Scientist: The target is an SPFH domain / Band 7 family protein from Mycobacteriaceae, and the binder is a 67-residue minibinder.
Target sequence: MGIFTFNRITVSAGQCALEYRDGTLHRVLPPGRHRIDVAASVVRVEMREQVLTLAPQEVLTSDAVTLRITVALQFKVDDAVAYVEAAADPMAAVYLAAQIALRDLVAAVTADEVMQRAIALMPTRSPRRRGQPAPAPASR
Starting binder: MKKSRTKLEVESSEEDGEPYITVKLTKYDEDGKVKSLSVKMKFPEISELSYEAAIKIAKAIFDVIFS

Modelled complex:
């Protein structure tokens, strides 16, 4: 038989903790020491950048050329509740979303378009901000 | 209806000789609530396609988390 003590937790800097009671979110705990309900469960969430490395992706262009692309991600979300409640395994959901987005992007272009776009960005150019990529010519 | 606003910030840089693109998406809803996602992505090289991929991936992740 275990020893019953006060339920106290310490939330590390850079994290928060979600306190659930009977499956319902009770509160969000910032870094620091907290007393929690003995009936509660706690989910700790990393609020700092999280690293996700996609295995090399073999994706098809619209003209059926296979490309092998590697992407490494670091992401940060400022809403721990949204992240935790997005899926049973939020990291797997993020991985799948990135994988599908990349596949859909490549499927919409030909291999020649991939090569043309790769060549159009020469060294030392600054990328343009907001919704418009680098200043490629309007002609295709 | 009340109006929401979306802010998209895209920057590229280099770390240890490896180029990367950072995309930050911020959505402000009509109640003043803020939803934000920042994604840093490393690519073998920076190109127009790399920017398109970075933006598309960041939007897809945002939609999964904040759906």
């Amino acid at each position: 038989m275990g020893i019953f003590t006060f339920n106290r937790i310490t939330v590390s800097a850079g994290q928060c903790a979600l306190e659930y009671r009977d499956g319902t979110l009770h509160r969000v705990l910032p870094p620091g020491r907290h007393r929690i309900d003995v009936a509660a469960s706690v989910v700790r969430v990393e609020m700092r950048e999280q690293v996700l490395t996609l295995a090399p992706q073999e994706v098809l262009t619209s003209d059926a050329v296979t490309l092998r692309i590697t992407v490494a991600l670091q992401f940060k979300v400022d809403d721990a509740v949204a992240y935790v409640e997005a899926a049973a395994d939020p990291m797997a959901a993020v991985y799948l979303a990135a994988q599908i987005a990349l596949r859909d992007l490549v499927a919409a272009v030909t291999a020649d378009e991939v090569m043309q776009r790769a060549i159009a960005l020469m060294p030392t150019r600054s990328p343009r901000r907001r919704g418009q990529p680098a200043p490629a010519p309007a002609s295709r | 209806m009340k109006k929401s606003r979306t802010k998209l910030e895209v920057e590229s840089s280099e770390e240890d000789g490896e180029p990367y693109i950072t995309v930050k998406l911020t959505k402000y809803d009509e109640d003043g609530k803020v939803k934000s996602l920042s994604v840093k992505m490393k690519f073998p090289e920076i190109s127009e396609l790399s920017y398109e991929a970075a933006i598309k991936i960041a939007k897809a992740i945002f939609d999964v988390i904040f759906s």
The structures and binding effects discussed here are all computed predictions; none has been measured in a laboratory. The first step is V34K, which puts a lysine in place of a valine on the binder's strand 3. What does Val34 do beforehand, and what follows?

Colleague: Val34 has no steady contact with the target. With lysine there, the design is predicted to bind more tightly, so V34K enters the template. The contact gained is slim: Lys34 only grazes the target's Asp78. Opposite charges probably help, since lysine is positive and aspartate negative, but so light a touch leaves the explanation tentative.

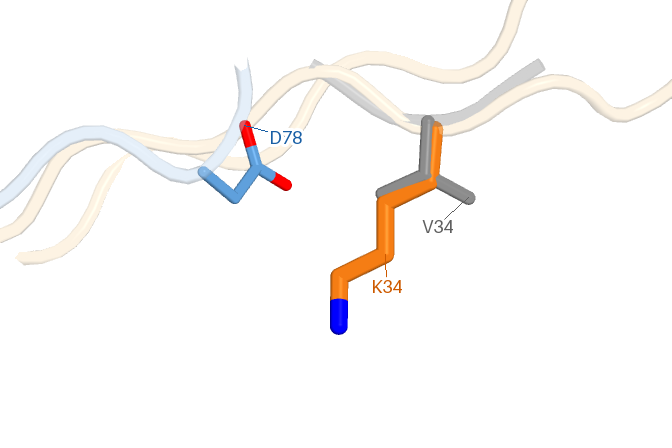
Close-up of V34K, with the old side chain in gray, the new one in orange and the target's Asp78 in blue. Only one of the repeated predictions is pictured each time, with dashes for its possible hydrogen bonds; some don't hold up in repeat predictions, and the text doesn't count them.

Scientist: Next is S12F, on strand 1. A small polar side chain becomes a large aromatic one. Does Ser12 touch anything?

Colleague: Nothing on the target steadily. Predicted binding is essentially unchanged, and the template keeps Ser12. Phe12 does find a partner, resting against the target's Met122, and a backbone-backbone hydrogen bond appears between the binder's Ser36 and the target's Asp78. One greasy contact may simply be worth too little here to shift the prediction.

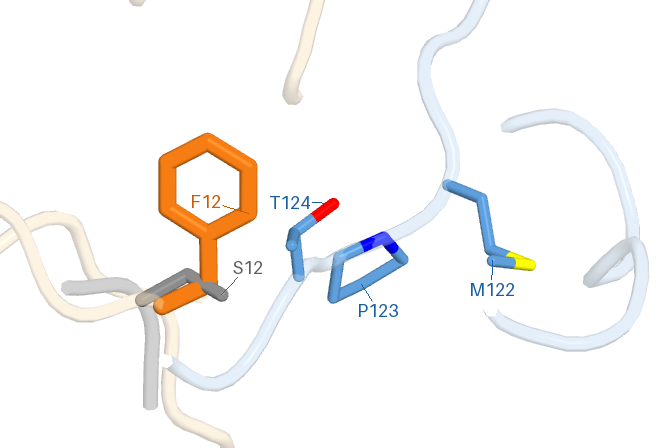
Close-up of S12F near the target's Met122, Pro123 and Thr124.

Scientist: The following step joins two mutations, L8Q/F66Y. Leu8 is on strand 1, and Phe66 is near the end of helix 1. What are they doing in the template?

Colleague: Leu8 has no steady target contact, while Phe66 lies against the target's Asp79 and Ala82. The pair brings a predicted gain in affinity, and both mutations are carried forward. Gln8 still touches nothing. Tyr66 keeps the two neighbors of Phe66 and adds a hydrogen bond to the target's Asp78. Tyrosine's hydroxyl can make such a bond and phenylalanine cannot, which is a plausible reason for the gain, although the two mutations aren't separated.

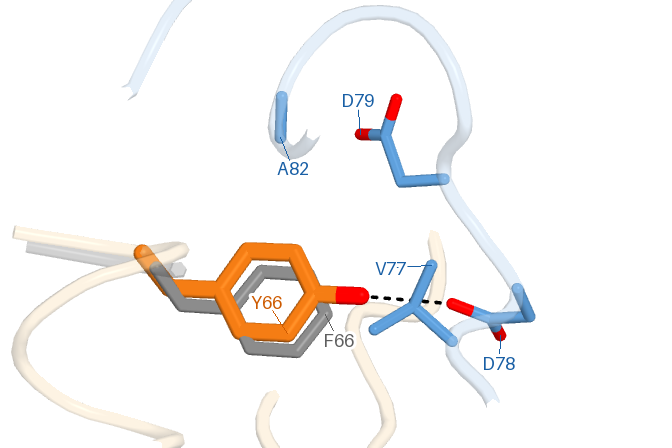
Close-up of F66Y with the target's Val77, Asp78, Asp79 and Ala82.

Scientist: Now K56R/I61Y, both on helix 1. One keeps the positive charge, and the other trades a branched aliphatic side chain for a bulkier aromatic one. What is at stake?

Colleague: Lys56 lies along the target's Ala101, Asp104 and Leu105, and Ile61 meets Val94. The modelled interaction gets much weaker, so the template stays as it was. Arg56 keeps only Leu105. Tyr61 holds Val94 and reaches Phe75, but the whole binder shifts, and strand 3 loses Leu37's contact with Phe75 and Ser38's backbone hydrogen bond with Lys76. Tyrosine's extra size may be hard to fit at 61, but the shares of the two mutations can't be told apart.

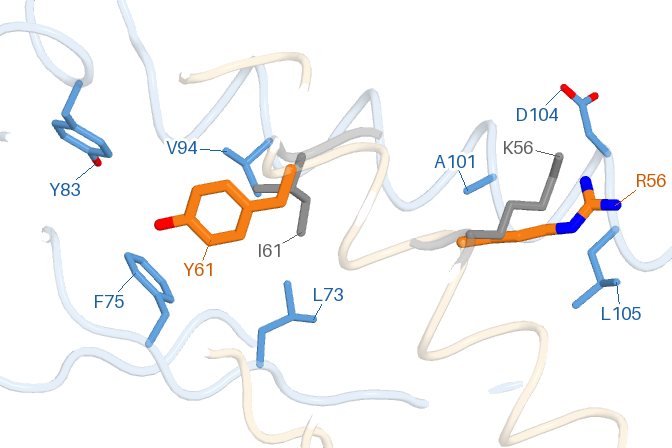
Close-up of K56R and I61Y with the target's Leu73, Phe75, Tyr83, Val94, Ala101, Asp104 and Leu105.

Scientist: M41L/Y66F comes next. Met41 is on strand 3, and the second mutation returns position 66 to phenylalanine.

Colleague: Met41 covers the target's Leu73. Tyr66 has its hydrogen bond to Asp78 and its contacts with Asp79 and Ala82. This combination is expected to reduce affinity, and it is dropped. Leu41 still covers Leu73. Phe66 adds Val77 to its neighbors but gives up the hydrogen bond. That loss is the clearest change, and it fits the earlier step in which tyrosine arrived, though M41L may contribute too.

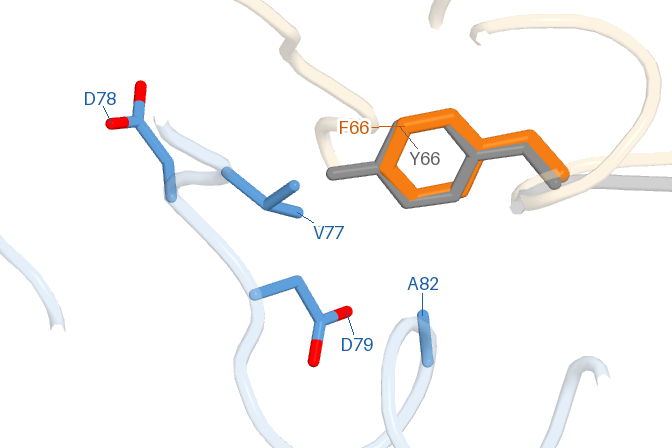
Close-up of Y66F with the target's Val77, Asp78, Asp79 and Ala82.

Scientist: Position 66 changes again in I57V/Y66M. Both mutations are on helix 1: one trims a side chain, and the other swaps an aromatic for a flexible one. What does Ile57 touch?

Colleague: It sits on the target's Ala98, while Tyr66 has the contacts already described. A large loss is predicted, and the template is kept. Val57 holds Ala98 and adds Leu102, so its contacts don't look poorer. Met66 touches Val77 and Asp79 but loses Ala82 and the bond to Asp78. Methionine has no hydroxyl to replace tyrosine's, which probably matters, though valine's part remains unknown.

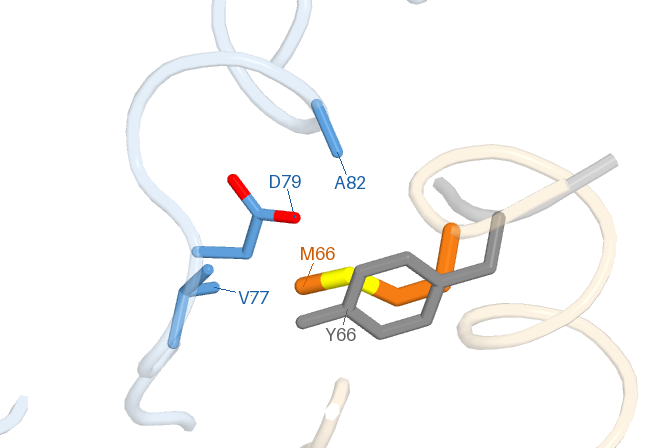
Close-up of Y66M, the old binder laid onto the new pose, with the target's Val77, Asp79 and Ala82.

Scientist: Then V39M/A60F. Val39 is on strand 3, and Ala60 is on the face of helix 1 that meets the target. Both side chains get larger.

Colleague: Val39 sits against the target's Leu73 and Phe75, and Ala60 against Ala97. Predicted binding is sharply reduced, so neither mutation is adopted. The model doesn't settle on a trustworthy arrangement, which leaves no new contacts to interpret. Crowding is a reasonable suspicion, because phenylalanine is far larger than the alanine it replaces.

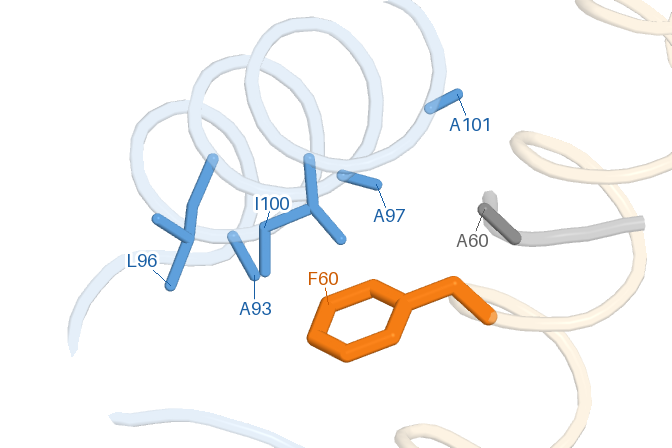
Close-up of A60F with the target's Ala93, Leu96, Ala97, Ile100 and Ala101.

Scientist: P44D/E48G moves to the loop before helix 1 and the start of the helix. One mutation brings in a negative charge, and the other removes one.

Colleague: Pro44 only brushes the target's Ala120. Glu48 does more, lying against Arg117 and forming a salt bridge with it. Even so, predicted binding is about level with the template, which stays in place. Asp44 makes hydrogen bonds with the target's Thr70 through both its backbone and its side chain. Gly48 has no side chain to offer Arg117 and makes only faint contacts. The new polar contacts may offset the lost salt bridge.

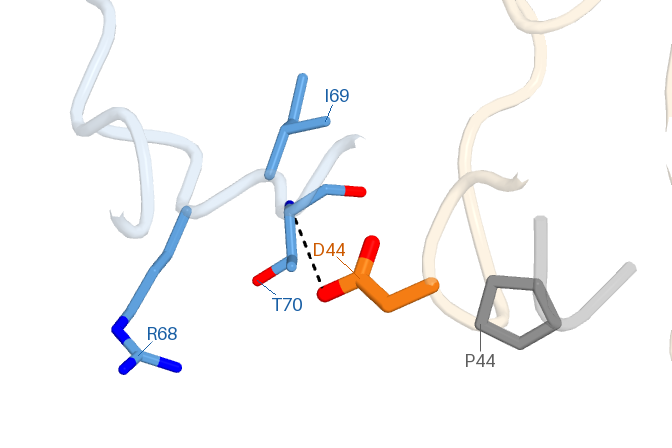
Close-up of P44D, the old binder laid onto the new pose, with the target's Arg68, Ile69 and Thr70.

Scientist: What about V64L/Y66I, back near the end of helix 1? Leucine is slightly larger than valine, and isoleucine replaces the tyrosine.

Colleague: Val64 nestles against the target's Ala93 and Ala97, and Tyr66 still has its bond to Asp78. The pair is predicted to bind much more weakly, and the template is unchanged. Again the modelled pose is too uncertain to read contacts from. Isoleucine can't form tyrosine's side-chain hydrogen bond, which may be part of the problem, but Leu64 could be equally involved.

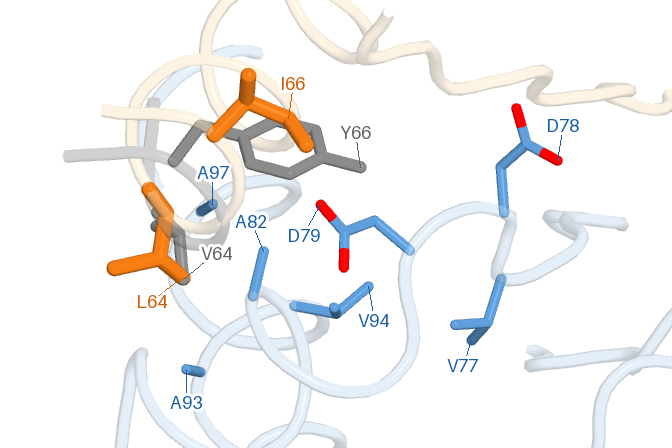
Close-up of V64L and Y66I with the target's Val77, Asp78, Asp79, Ala82, Ala93, Val94 and Ala97.

Scientist: Next, V39L/I65W: a modest enlargement on strand 3 and a large one on helix 1. What does Ile65 contact?

Colleague: Four target residues: Val77, Ala82, Tyr83 and Val94. Val39 again covers Leu73 and Phe75. The modelled interaction becomes far weaker, and the step is set aside. Leu39 keeps only Phe75. Trp65 reaches Phe75, Val77 and Tyr83 but loses Ala82 and Val94, and the binder moves, costing Ser38 its backbone bond with Lys76. Tryptophan is probably too big for the space isoleucine fills, though Leu39 may share the blame.

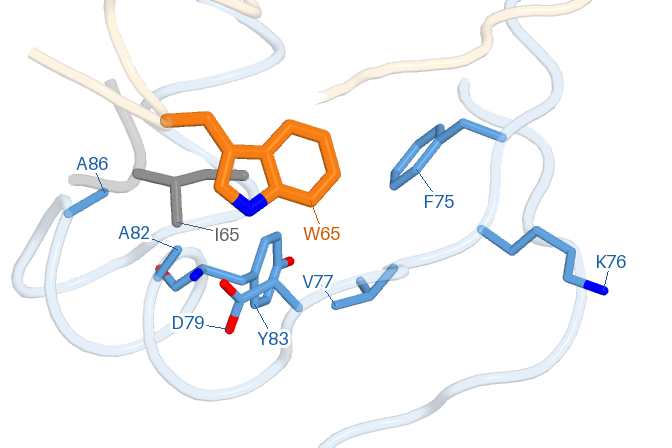
Close-up of I65W with the target's Phe75, Lys76, Val77, Asp79, Ala82, Tyr83 and Ala86.

Scientist: L49I/I65Y tries a different aromatic at 65. It also changes the shape, but hardly the size, of the side chain at 49, early in helix 1.

Colleague: Leu49 packs among the target's Leu105, Val114 and Ala118, and Ile65 has the same four neighbors as before. The expected drop in affinity is large, so the template holds. Ile49 keeps Leu105 and touches Arg117, but loses Val114 and Ala118. Tyr65 keeps only Val77 and Tyr83. The pose shifts once more, and Val64 loses Ala97. Tyrosine's bulk is a likely difficulty at 65, with the effect of Ile49 left open.

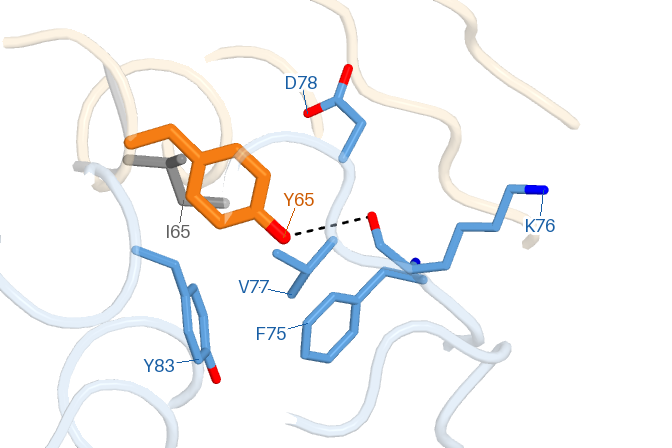
Close-up of I65Y, the old binder laid onto the new pose, with the target's Phe75, Lys76, Val77, Asp78 and Tyr83.

Scientist: T6D/S12F brings Phe12 back, now with an aspartate at position 6, in the loop near the binder's start. Do the old residues touch the target?

Colleague: Neither does so steadily. This pair is predicted to strengthen binding, and both mutations join the template. Yet Asp6 and Phe12 make no steady contact either. Elsewhere, Phe43 gains Val71 and Glu52 gains Leu105, while Leu37 loses Phe75, Ser38 its backbone bond with Lys76, and Val64 its contact with Ala97. These contacts don't explain the improvement. S12F alone made no real difference in an earlier template, which hints at T6D or the combination without proving either.

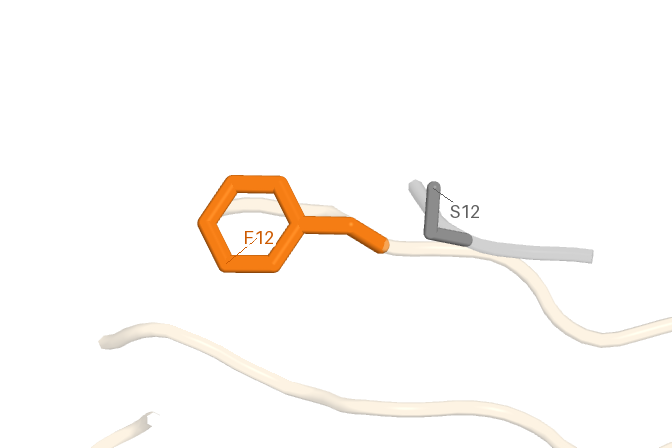
Close-up of S12F, with no target residue close enough to be drawn.

Scientist: L37Y/L49I is next. Leu37 is on strand 3, and isoleucine is back at 49.

Colleague: In this template, Leu37 only skims the target's Lys76 and Asp78. Leu49 is well packed against Leu105, Val114 and Arg117. Predicted binding falls a long way, and the template stays. Tyr37 gains Phe75, and Ile49 swaps Val114 for Ala118. Meanwhile the binder's Lys33 loses its salt bridge with Asp79, Val39 loses Leu73, and Tyr66 loses Asp79. The lost charge pairing may account for some of the drop, but the two mutations can't be separated.

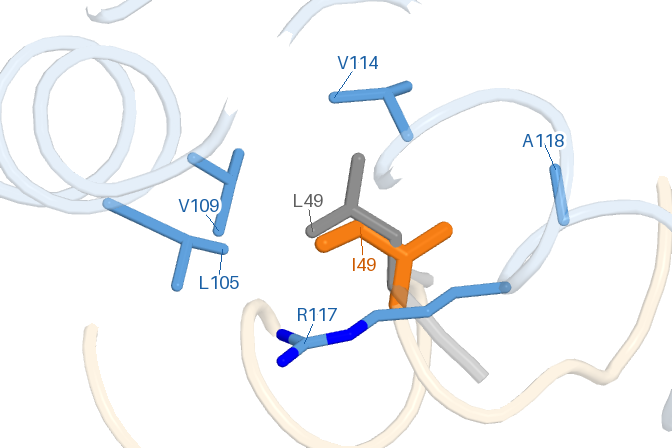
Close-up of L49I with the target's Leu105, Val109, Val114, Arg117 and Ala118.

Scientist: Then Y20F/Y51F, which removes a hydroxyl from strand 2 and another from helix 1. Are those hydroxyls in use?

Colleague: Not visibly. Tyr20 just touches the target's Gln74, and Tyr51 has no steady contact. Predicted binding is much the same, so the template isn't replaced. Phe20 touches Gln74 as lightly as before, and Phe51 leans on Pro127. With no hydrogen bond from either tyrosine to the target, there was probably little to lose.

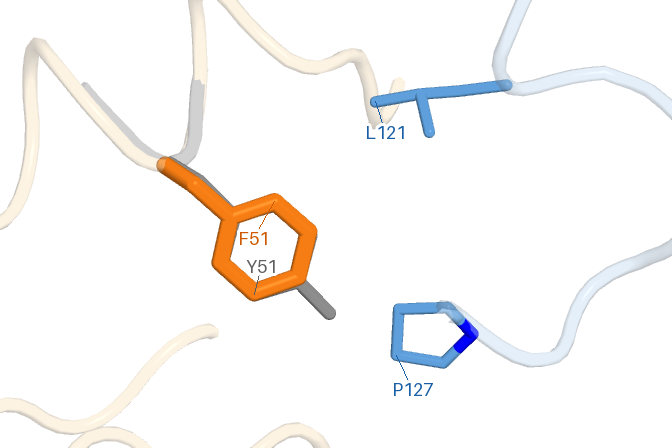
Close-up of Y51F with the target's Leu121 and Pro127.

Scientist: S4I is a single mutation in the loop at the binder's start, polar to greasy.

Colleague: Ser4 has no steady target contact. The prediction barely moves, and Ser4 stays in the template. Ile4 doesn't reach the target either, which fits the lack of any clear effect.

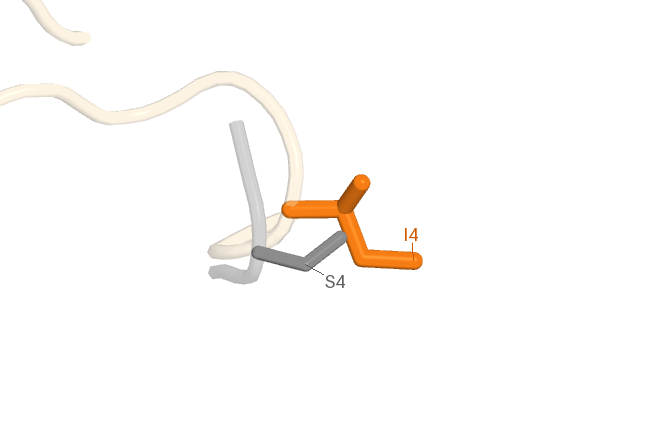
Close-up of S4I, with no target residue close enough to be drawn.

Scientist: L49F/I65V revisits two familiar helix positions, with a larger side chain at 49 and a smaller one at 65.

Colleague: Leu49 is packed against the target's Leu105, Val114 and Arg117, and Ile65 against Ala82 and Tyr83. The two versions come out nearly equal in predicted affinity, and the template remains. Phe49 keeps all three partners and adds Ile69 and Val106, plus a backbone hydrogen bond with Arg117. Val65 holds both of its neighbors. The small pocket at 65 seems to accept a slightly smaller side chain, and the extra contacts at 49 bring no clear benefit.

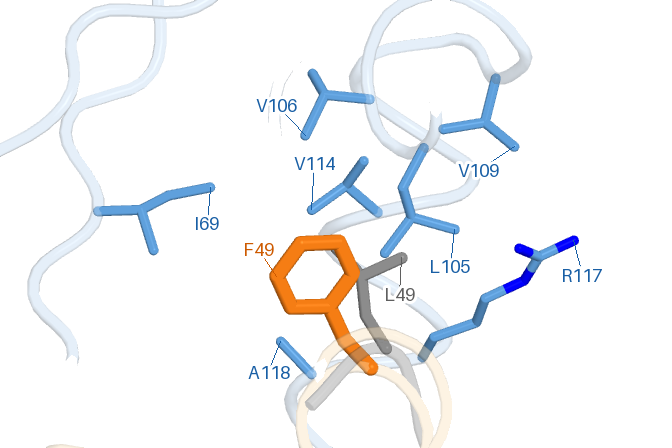
Close-up of L49F with the target's Ile69, Leu105, Val106, Val109, Val114, Arg117 and Ala118.

Scientist: And P44L/I46V, both in the loop before helix 1?

Colleague: Pro44 merely brushes the target's Thr70, and Ile46 does the same to Leu121. Despite that, the modelled interaction is much weaker, and neither mutation is kept. Leu44 touches nothing steadily, Val46 still brushes Leu121, and Val64 even regains Ala97. Such small contact changes don't explain so large a loss.

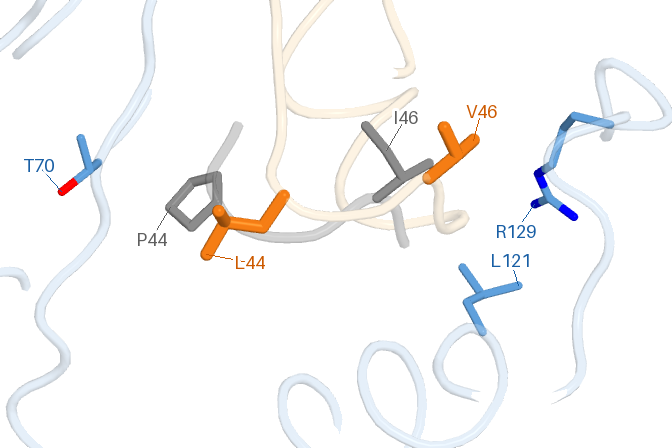
Close-up of P44L and I46V with the target's Thr70, Leu121 and Arg129.

Scientist: So where does the template end up?

Colleague: The best design carries T6D/L8Q/S12F/V34K/F66Y, and its predicted binding is far stronger than the starting binder's.
Final binder: MKKSRDKQEVEFSEEDGEPYITVKLTKYDEDGKKKSLSVKMKFPEISELSYEAAIKIAKAIFDVIYS

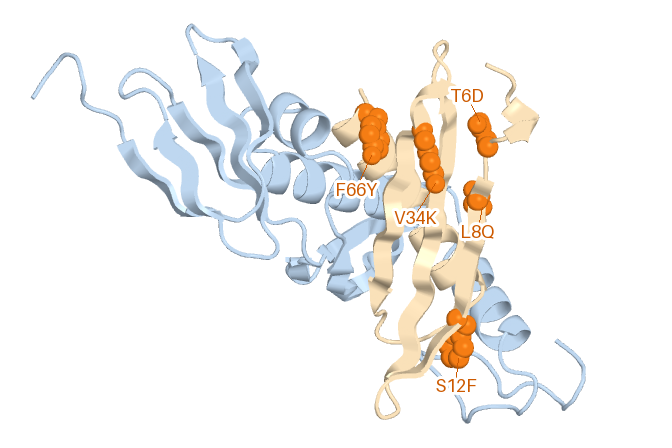
The whole final complex, with the target in pale blue, the binder in pale orange and the side chains that differ from the start as orange spheres.

Scientist: What does this target want from a binder?

Colleague: The predictions favor two surfaces working together. On strand 3, the backbones of Lys40 and Lys42 pair with the target's Gln74 and Ala72, while Val39 and Met41 cover Leu73. Val39 seems best left alone: methionine and leucine both accompany large predicted losses, though each came with another mutation.

On helix 1, Ala60, Ile61 and Val64 meet the target's Ala97, Val94 and Ala93. These positions call for small or branched aliphatic side chains, and the larger replacements tried there all came in steps that fared badly. At 65, isoleucine or valine suits the site, while tryptophan and tyrosine look too large. At 49, leucine or phenylalanine is tolerated, whereas isoleucine appears in two poor combinations.

Charge matters at the edges. Glu52 pairs with the target's Arg117, Lys33 with Asp79, and Lys34 places a positive charge near Asp78. At 66, tyrosine is favored over phenylalanine, methionine and isoleucine. Its bond to Asp78 is a likely reason, but the final model shows only its contacts with Asp79 and Ala82, so that reason stays provisional.

What should be avoided is bulk against the alanine-rich helix surface and the loss of charged partners. Changes away from the interface need caution too: T6D/S12F is predicted to help and P44L/I46V to hurt, and the contacts explain neither.